Minibinder design against a Pseudomonadota thioesterase domain

The site on this thioesterase domain-containing protein from Pseudomonadota posed a mixed chemical problem. Exposed leucine, valine and tyrosine side chains lay beside charged helical residues, so a binder had to cover nonpolar surface without burying the neighboring polar groups unpartnered.

Target sequence: MPDIHYGVTPPEVAAELTGLELLRGAMHGLYPGAPIAEGLNFRLAEVEEGRVVFEGEPGPQHLNPLGSVHGGWVLTLVDSACGCAAHTVLGAGVGYTTVETKANFTRALRPDAGVVRTEGTVLSRGRTIITTEARVTDADGRLLAHGTSTLLVLK

Starting minibinder, 90 residues: MSTYKFPNSTITIEYDEDDDSYDVTQTDKDGDSDSVTVDRSDPSEILFLESKNGEKLYAQASLRKDGGVKVFVREDPPGYRIVDLRRRRR

Structure prediction before any mutation:
């Protein structure tokens, strides 16, 4: 019955963990979940090497002024799933940063759509550049968005 | 068998040479425990206990690449500690 808490993982803790270890621990409550995940109401649901799934449920605070779920909410999930997928293939203490995240929105997301799943996967792993993709689906499995992200491995 | 004491728990590590695996047990102050086994096919596992007074105890055992086991221990709220048991190569 782990409880999820939110915060920045202390650097000395993060330095001792591979990305896969860190994300599995965070999913189970050992390490903090990212603060942005609290504000946007999403969580890690699945973690394995080269692949993660986030589950999120948008709320009224995530709407654009016309009453639809803001595209930025979806784009943040694409970015997060891609980045975390890349993180799972990195060794302890290896940093990375996002160079580009892009999404195409293929179906309008209604605020009452329920749980939205975002699956991120590693497409290509080079020494310095990791390319990733993500797919965003509603509770019925319909595609809401897809995107890509490029991550730079830091030395 | 190696035993490591922390403020709110004890970590016990036992190596099984027949299976080339490590049994890692976290025991709380009331004597309740959780155990995992790590080996080459399952090299990382999470331990979790909630004590009778609601104290939450977390650990993650990870097989080292060069032999041995690393156990990262978190106890709510005191922070994080690490146990790093290296296997001798003899």
């Amino acid at each position: 019955m782990p409880d999820i808490h939110y915060g920045v993982t202390p650097p000395e803790v993060a330095a001792e963990l591979t990305g896969l270890e860190l994300l599995r621990g965070a999913m189970h409550g050992l390490y903090p979940g990212a603060p942005i995940a609290e504000g946007l109401n999403f969580r890690l649901a699945e973690v394995e090497e080269g692949r993660v799934v986030f589950e999120g449920e948008p709320g009224p605070q995530h709407l654009n002024p016309l009453g639809s779920v803001h595209g930025g909410w979806v784009l943040t999930l694409v970015d997060s799933a891609c980045g975390c997928a890349a993180h799972t293939v990195l060794g302890a203490g290896v940093g990375y940063t996002t160079v580009e995240t892009k999404a195409n929105f293929t179906r309008a997301l209604r605020p009452d759509a329920g749980v939205v799943r975002t699956e991120g996967t590693v497409l290509s792993r080079g020494r310095t550049i990791i390319t990733t993709e993500a797919r965003v689906t509603d509770a019925d499995g319909r595609l809401l968005a897809h995107g890509t992200s490029t991550l730079l491995v830091l030395k | 068998m190696s035993t490591y004491k922390f403020p709110n728990s004890t970590i016990t590590i036992e190596y099984d040479e027949d299976d080339d695996s490590y049994d890692v047990t976290q025991t709380d102050k009331d004597g309740d425990s959780d155990s995992v086994t790590v080996d080459r096919s399952d090299p990382s596992e999470i331990l979790f206990l909630e004590s009778k007074n609601g104290e939450k105890l977390y650990a993650q055992a990870s097989l080292r690449k060069d032999g041995g086991v690393k156990v990262f221990v978190r106890e709510d709220p005191p922070g994080y500690r690490i146990v790093d048991l290296r296997r001798r190569r003899r």

All structures and binding outcomes here were computational estimates, and none was measured. The starting binder faced the target mainly with strands 5 to 8. Each round mutated the template, meaning the best binder design up to that point.

Round 1 tested Glu50→Phe + Arg74→Leu. Glu50, on strand 5, had only grazed target Met1, while Arg74, on strand 7, lay against target His5 and Leu30 and hydrogen-bonded to His5 and the Gly29 backbone. The pair was predicted to be highly unfavorable for binding and was dropped. No reliable complex emerged. Leucine could not replace the arginine's hydrogen bonds, but the new phenylalanine may also have contributed.

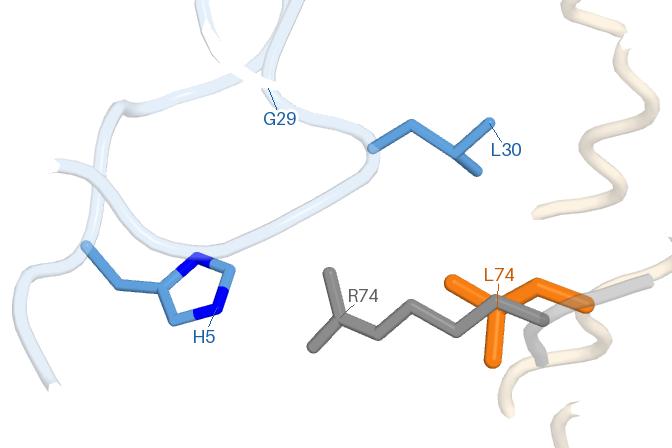
Arg74→Leu is shown near target His5, Gly29 and Leu30, with the old side chain gray, the new one orange and target residues blue. Only one of the repeated predictions is pictured each time, with dashes for its possible hydrogen bonds; only those that persist from model to model count as bonds in the text.

Round 2 made Pro78→Asp at a loop position with no consistent target contact. Introduced into this binder, it was a predicted setback for binding, and the variant could not be placed with confidence. Contacts did not explain this, although losing proline may have loosened the loop in this template.

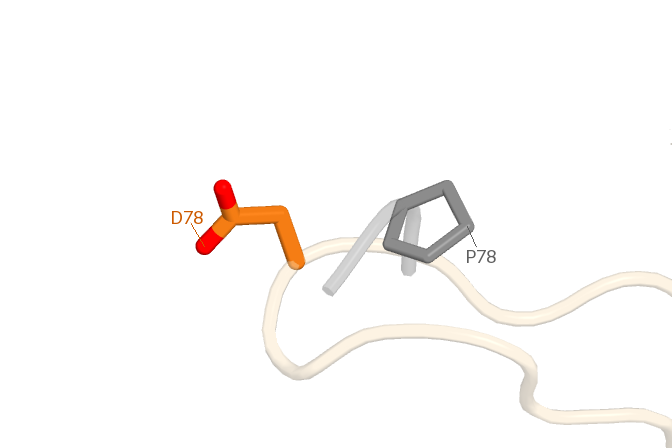
Pro78→Asp is shown with the variant laid onto the earlier design's pose and no target residue close enough to draw.

Round 3 tried Tyr58→Ile on strand 6, where the ring had rested on target Gly29 and Leu30. In the template, it produced a computed loss in binding. The binding position became uncertain, perhaps because branched isoleucine fitted this target loop less well than a flat ring.

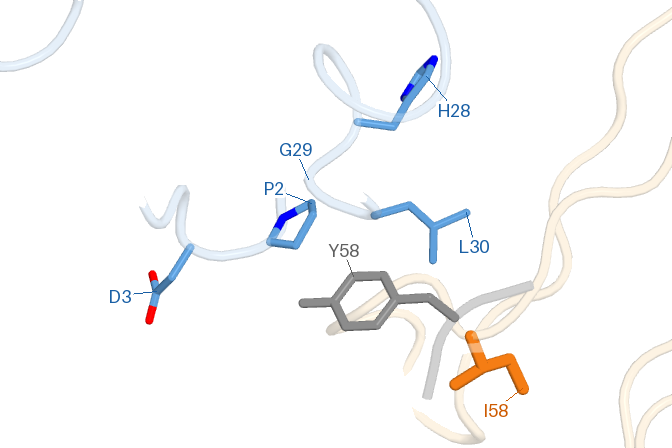
Tyr58→Ile is shown with target Pro2, Asp3, His28, Gly29 and Leu30.

Round 4 made Phe72→Val on strand 7, where phenylalanine had touched target Val13, Glu16 and Tyr31. The variant showed improved predicted binding and became the template. Val72 touched only target Tyr31. Valine suits a strand, and its smaller size may have let the surrounding binder residues settle more comfortably against the target.

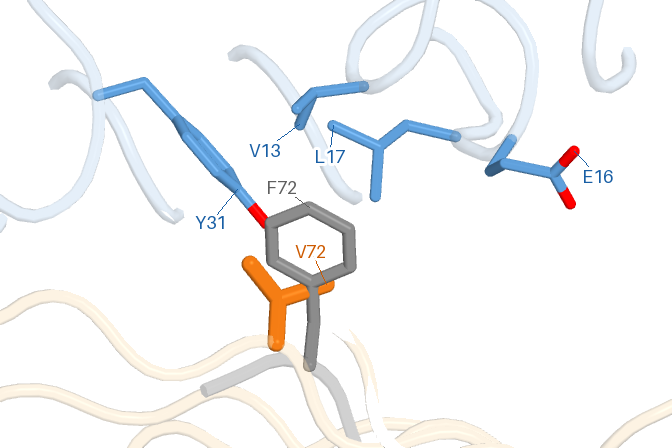
Phe72→Val is shown with target Val13, Glu16, Leu17 and Tyr31.

Round 5 combined Tyr58→Asn + Ala59→Leu on strand 6. Tyr58 now contacted target Pro2, Gly29 and Leu30 and hydrogen-bonded to the Asp3 backbone, while Ala59 skimmed target Leu30. The pair was computed to be neutral for binding and was not kept. Both new residues only brushed target Leu30. Binder Ile46 moved from target His28 to Leu20 and Glu21, and binder Phe48 from target Met1 and Pro2 to Arg24, possibly offsetting the missing ring.

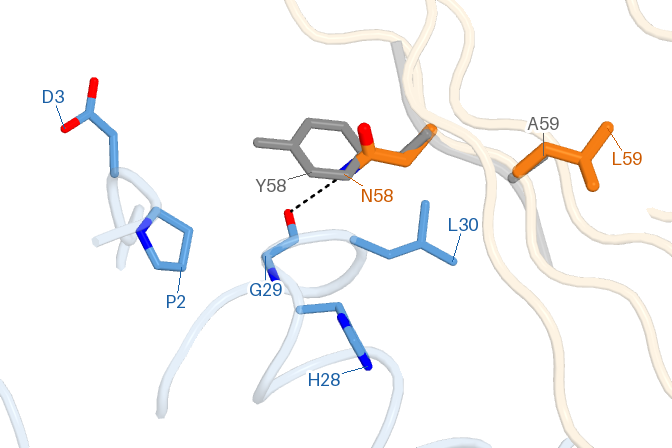
Tyr58→Asn + Ala59→Leu is shown with target Pro2, Asp3, His28, Gly29 and Leu30.

Round 6 tested Gln60→Thr on strand 6. Glutamine had lain against target Glu21 and Leu30, with hydrogen bonds to the Glu21 backbone and to Tyr31. In this binder, the mutation was a large setback for predicted binding. No dependable pose remained. Threonine is also polar, but was probably too short to bridge the target's helix and loop.

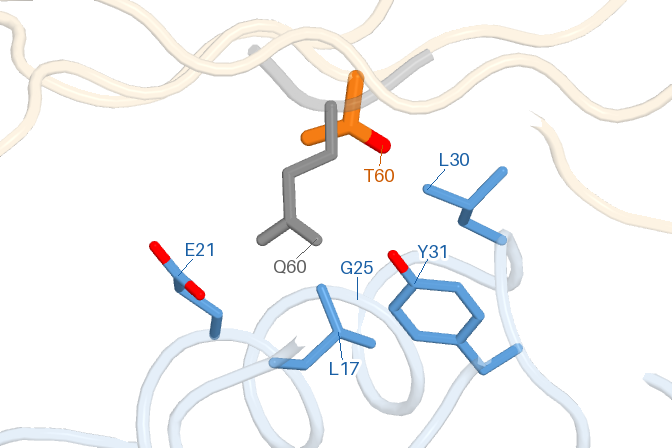
Gln60→Thr is shown with target Leu17, Glu21, Gly25, Leu30 and Tyr31.

Round 7 made Lys70→Arg + Val72→Ala + Ile82→Ala across strands 7 and 8. Lys70 had hydrogen-bonded to the target Glu16 backbone and formed a salt bridge with Glu21, Val72 touched target Tyr31, and Ile82 touched target Glu16. Introduced into the template, the set produced a large loss in modelled binding. The complex was poorly defined. The alanines removed nonpolar bulk and arginine changed the shape of the charged group, but these effects could not be separated.

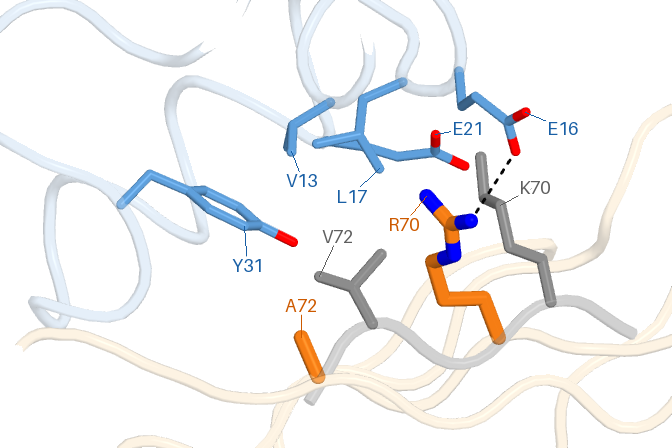
Lys70→Arg + Val72→Ala is shown with target Val13, Glu16, Leu17, Glu21 and Tyr31.

Round 8 tried Tyr58→Gln + Val72→Phe + Arg74→Val. Tyr58 had reached target Pro2, Asp3, Gly29 and Leu30, Val72 met target Tyr31, and Arg74 engaged target Gly29 and Leu30. The variant showed reduced predicted binding. Phe72 spread over target Val13, Glu16, Leu17 and Tyr31, but Gln58 kept only target Leu30, which Val74 hardly reached. Binder Lys56 lost its salt bridge to target Asp3, and binder Gln60 left target Leu30. The broader contact at position 72 apparently did not compensate.

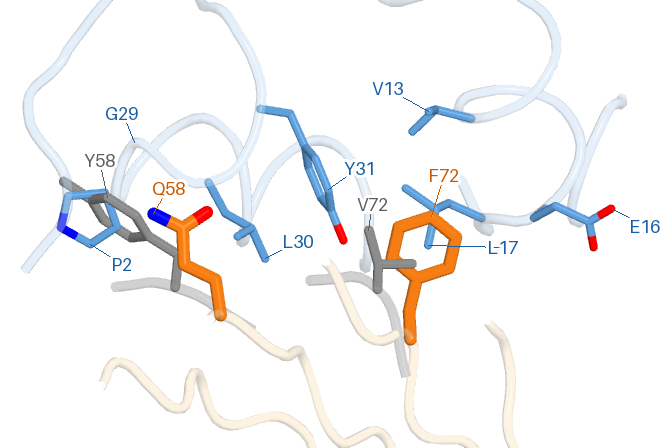
Tyr58→Gln + Val72→Phe is shown with target Pro2, Val13, Glu16, Leu17, Gly29, Leu30 and Tyr31.

Round 9 paired Gly54→Pro + Arg74→Gln. Gly54 sat in a loop without lasting target contact, while Arg74 hydrogen-bonded to the target Gly29 backbone and leaned on Leu30. The pair was predicted to be favorable for binding and was carried forward. Gln74 kept the Leu30 contact without the hydrogen bond, and Pro54 stayed off the target. Binder Ile46 and Phe48 shifted onto the target helix as in round 5. A stiffer loop or a shorter, neutral residue at 74 may have favored this arrangement.

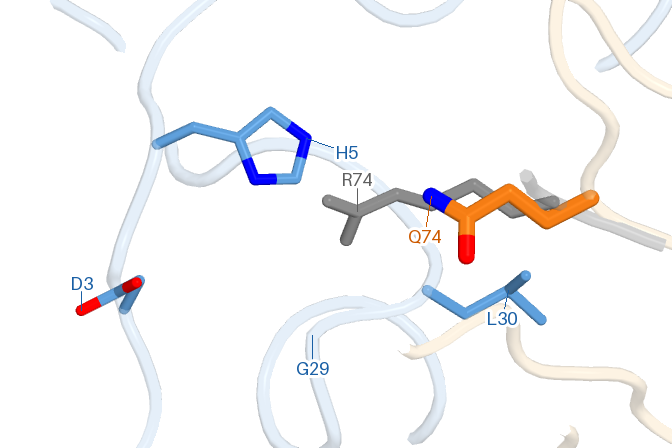
Arg74→Gln is shown with target Asp3, His5, Gly29 and Leu30.

Round 10 tested Phe48→His + Tyr58→Gly + Pro78→Asp. Phe48, on strand 5, had covered target Arg24, Gly25 and His28, Tyr58 covered target His28, Gly29 and Leu30, and Pro78 had no regular partner. In this binder, the set was a neutral change for predicted binding and was not adopted. His48 preserved the phenylalanine's contacts, Gly58 scarcely reached target Leu30, and Asp78 grazed target Pro10. Binder Gln60 lost target Leu30. Helpful and harmful changes may have cancelled.

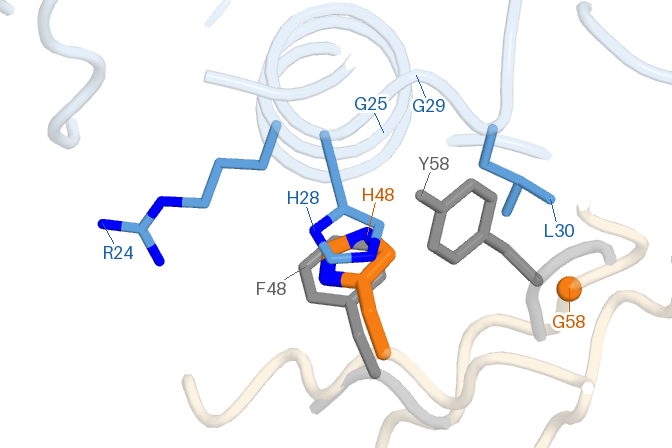
Phe48→His + Tyr58→Gly is shown with target Arg24, Gly25, His28, Gly29 and Leu30.

Round 11 made Ser21→Ala + Val72→Phe. Binder Ser21, on strand 3, had no persistent target contact, and Val72 rested on target Tyr31. Added to the template, the pair produced a large computed loss in binding. No trustworthy pose was found. Together with round 4, this suggested that phenylalanine was too bulky here, although an effect of Ala21 could not be excluded.

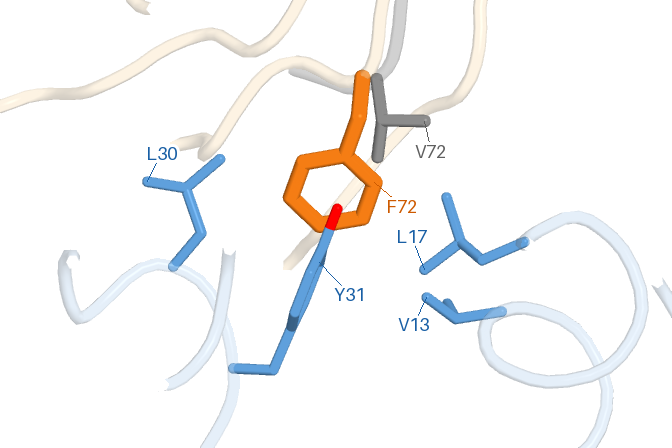
Val72→Phe is shown with target Val13, Leu17, Leu30 and Tyr31.

Round 12 tried Gln74→Ser, replacing a side chain that lay against target Leu30. The variant showed reduced modelled binding. Serine hardly reached that leucine, and binder Tyr58 lost contact with target His28. Glutamine's longer chain probably supplied packing that a small polar residue could not.

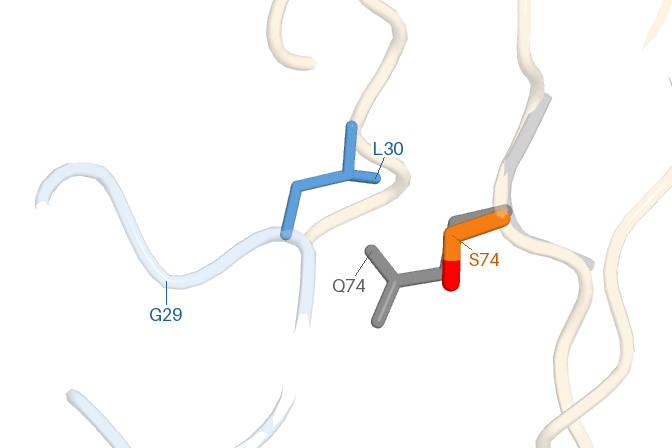
Gln74→Ser is shown with target Gly29 and Leu30.

Round 13 combined Tyr22→Phe + Phe48→His + Pro78→Asp. Neither Tyr22, on strand 3, nor Pro78 consistently touched the target, while Phe48 covered target Arg24, Gly25 and His28. The set was computed to be favorable for binding and entered the template. His48 retained those contacts, and Phe22 and Asp78 made no stable ones. Binder Arg64 gained a salt bridge with target Glu16, and the like charge of binder Asp84 no longer lay close to that glutamate. Better charge pairing may have explained the gain, but no single mutation could be credited.

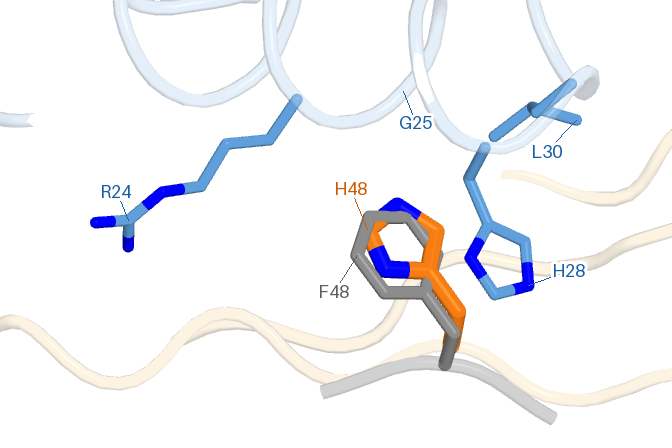
Phe48→His is shown with target Arg24, Gly25, His28 and Leu30.

Round 14 tested Lys65→Pro + Gln74→Lys. Lys65 occupied a loop off the interface, and Gln74 touched target Leu30. Introduced into this binder, the pair was a predicted setback for binding. Lys74 still touched that leucine and Pro65 gained no partner, so the contacts offered no explanation. Restoring positive charge at 74 was one possible cause.

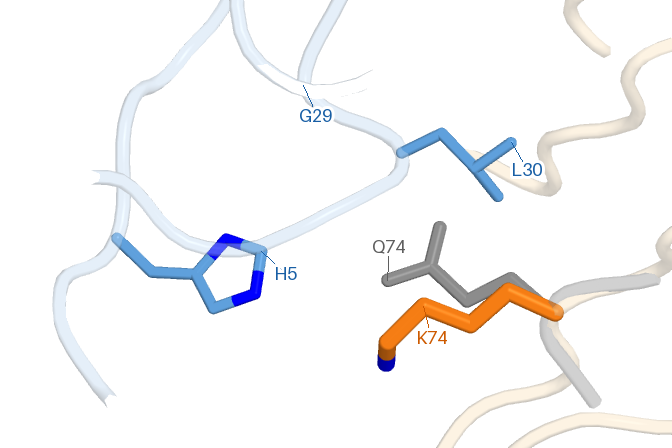
Gln74→Lys is shown with target His5, Gly29 and Leu30.

Round 15 made Arg40→Ala + Lys65→Pro, both at loop positions lacking regular target contact. In the template, they produced no net change in predicted binding and were not retained. Neither new residue engaged the target, though binder Ser62 now packed against target Glu21. The tolerance of Pro65 here pointed to Lys74 as the likelier liability in round 14.

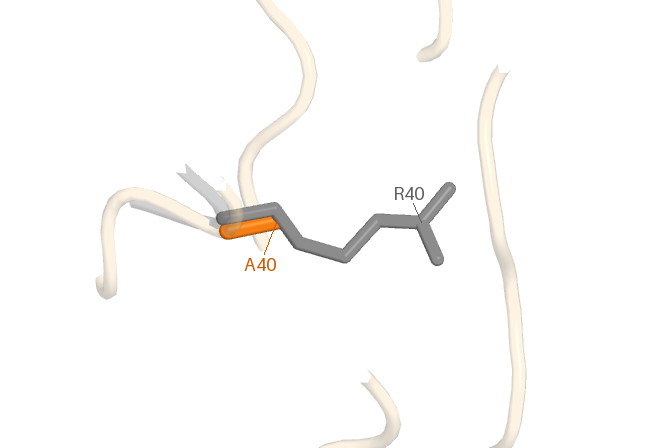
Arg40→Ala is shown with no target residue near enough to draw.

Round 16 tried Glu45→Gln at another loop position without a lasting target partner. The variant showed essentially unchanged computed binding, and the template stood. Gln45 stayed clear of the target, while binder Ser62 again packed against target Glu21. The charge at position 45 seemed to matter little.

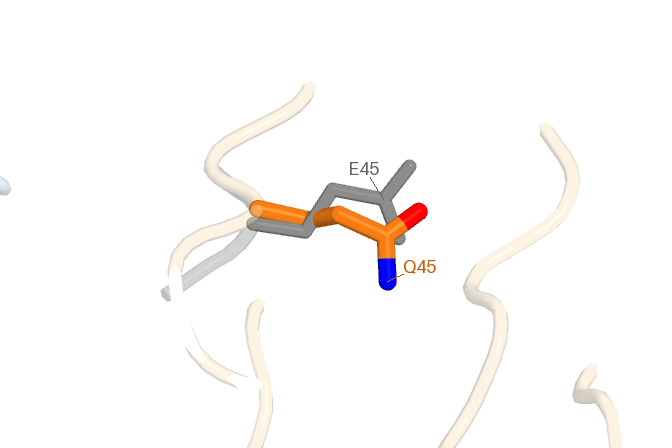
Glu45→Gln is shown with no target residue within drawing range.

Round 17 paired Asn53→Asp + Tyr58→Gly. Asn53 lay in a loop off the interface, while Tyr58 covered target His28, Gly29 and Leu30. The pair was predicted to be unfavorable for binding. Asp53 found no partner and Gly58 only skimmed target Leu30. Binder Gln60 lost target Leu30, and binder Arg64 lost its salt bridge to target Glu16, suggesting that removing the ring disturbed the wider interface.

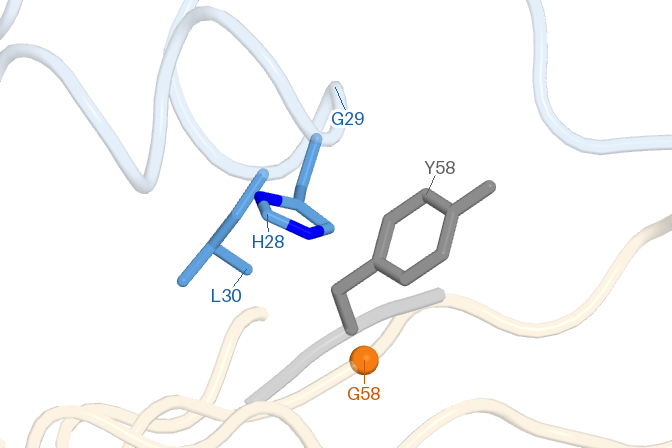
Tyr58→Gly is shown with target His28, Gly29 and Leu30.

Round 18 tested Leu47→Gln + Tyr58→Gly. Leu47, on strand 5, had no consistent target contact, and Tyr58 lay over target His28, Gly29 and Leu30. In this binder, the pair was a setback for modelled binding. Gln47 stayed off the target, Gly58 barely reached target Leu30, and binder Gln60 and Arg64 suffered the same losses as in round 17. That repetition implicated the shared glycine.

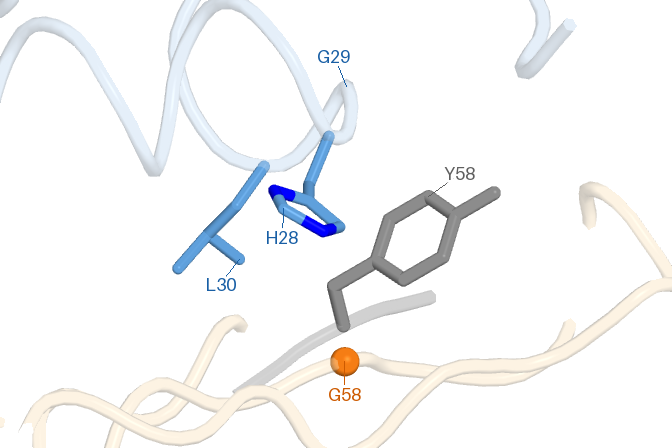
Tyr58→Gly is shown beside target His28, Gly29 and Leu30.

The best design was the round 13 template, whose predicted binding was far better than that of the start and whose interface was modelled with confidence. It carried Tyr22→Phe + Phe48→His + Gly54→Pro + Phe72→Val + Arg74→Gln + Pro78→Asp.

Final sequence: MSTYKFPNSTITIEYDEDDDSFDVTQTDKDGDSDSVTVDRSDPSEILHLESKNPEKLYAQASLRKDGGVKVVVQEDPDGYRIVDLRRRRR

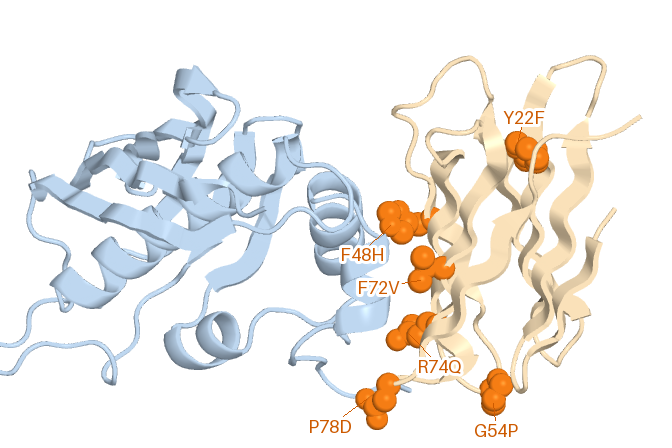
The final complex is shown with the target pale blue, the binder pale orange and the side chains that differ from the start as orange spheres.

Overall, the predictions favored a sheet that covered target Leu30 and Tyr31 and supplied polar partners for target Glu16 and Glu21. On the binder, the clearest preferences were a long hydrogen-bonding glutamine at 60, a compact valine at 72 and a neutral glutamine at 74, long enough to reach target Leu30. Tyrosine was favored at 58, although its removal was tolerated in two combinations, and either histidine or phenylalanine at 48 covered target Arg24, Gly25 and His28. Binder Ser62, Arg64 and Lys70 met the target glutamates, and binder Ile46, Tyr80 and Ile82 added packing, but none of these was tested alone.

The predictions argued against shortening binder positions 60 or 74 and against isoleucine at 58 or phenylalanine at 72. Less directly, they disfavored glycine at 58 and lysine at 74. Preferences also depended on context, since Pro78→Asp lowered predicted binding on its own in the starting binder yet belonged to the best design.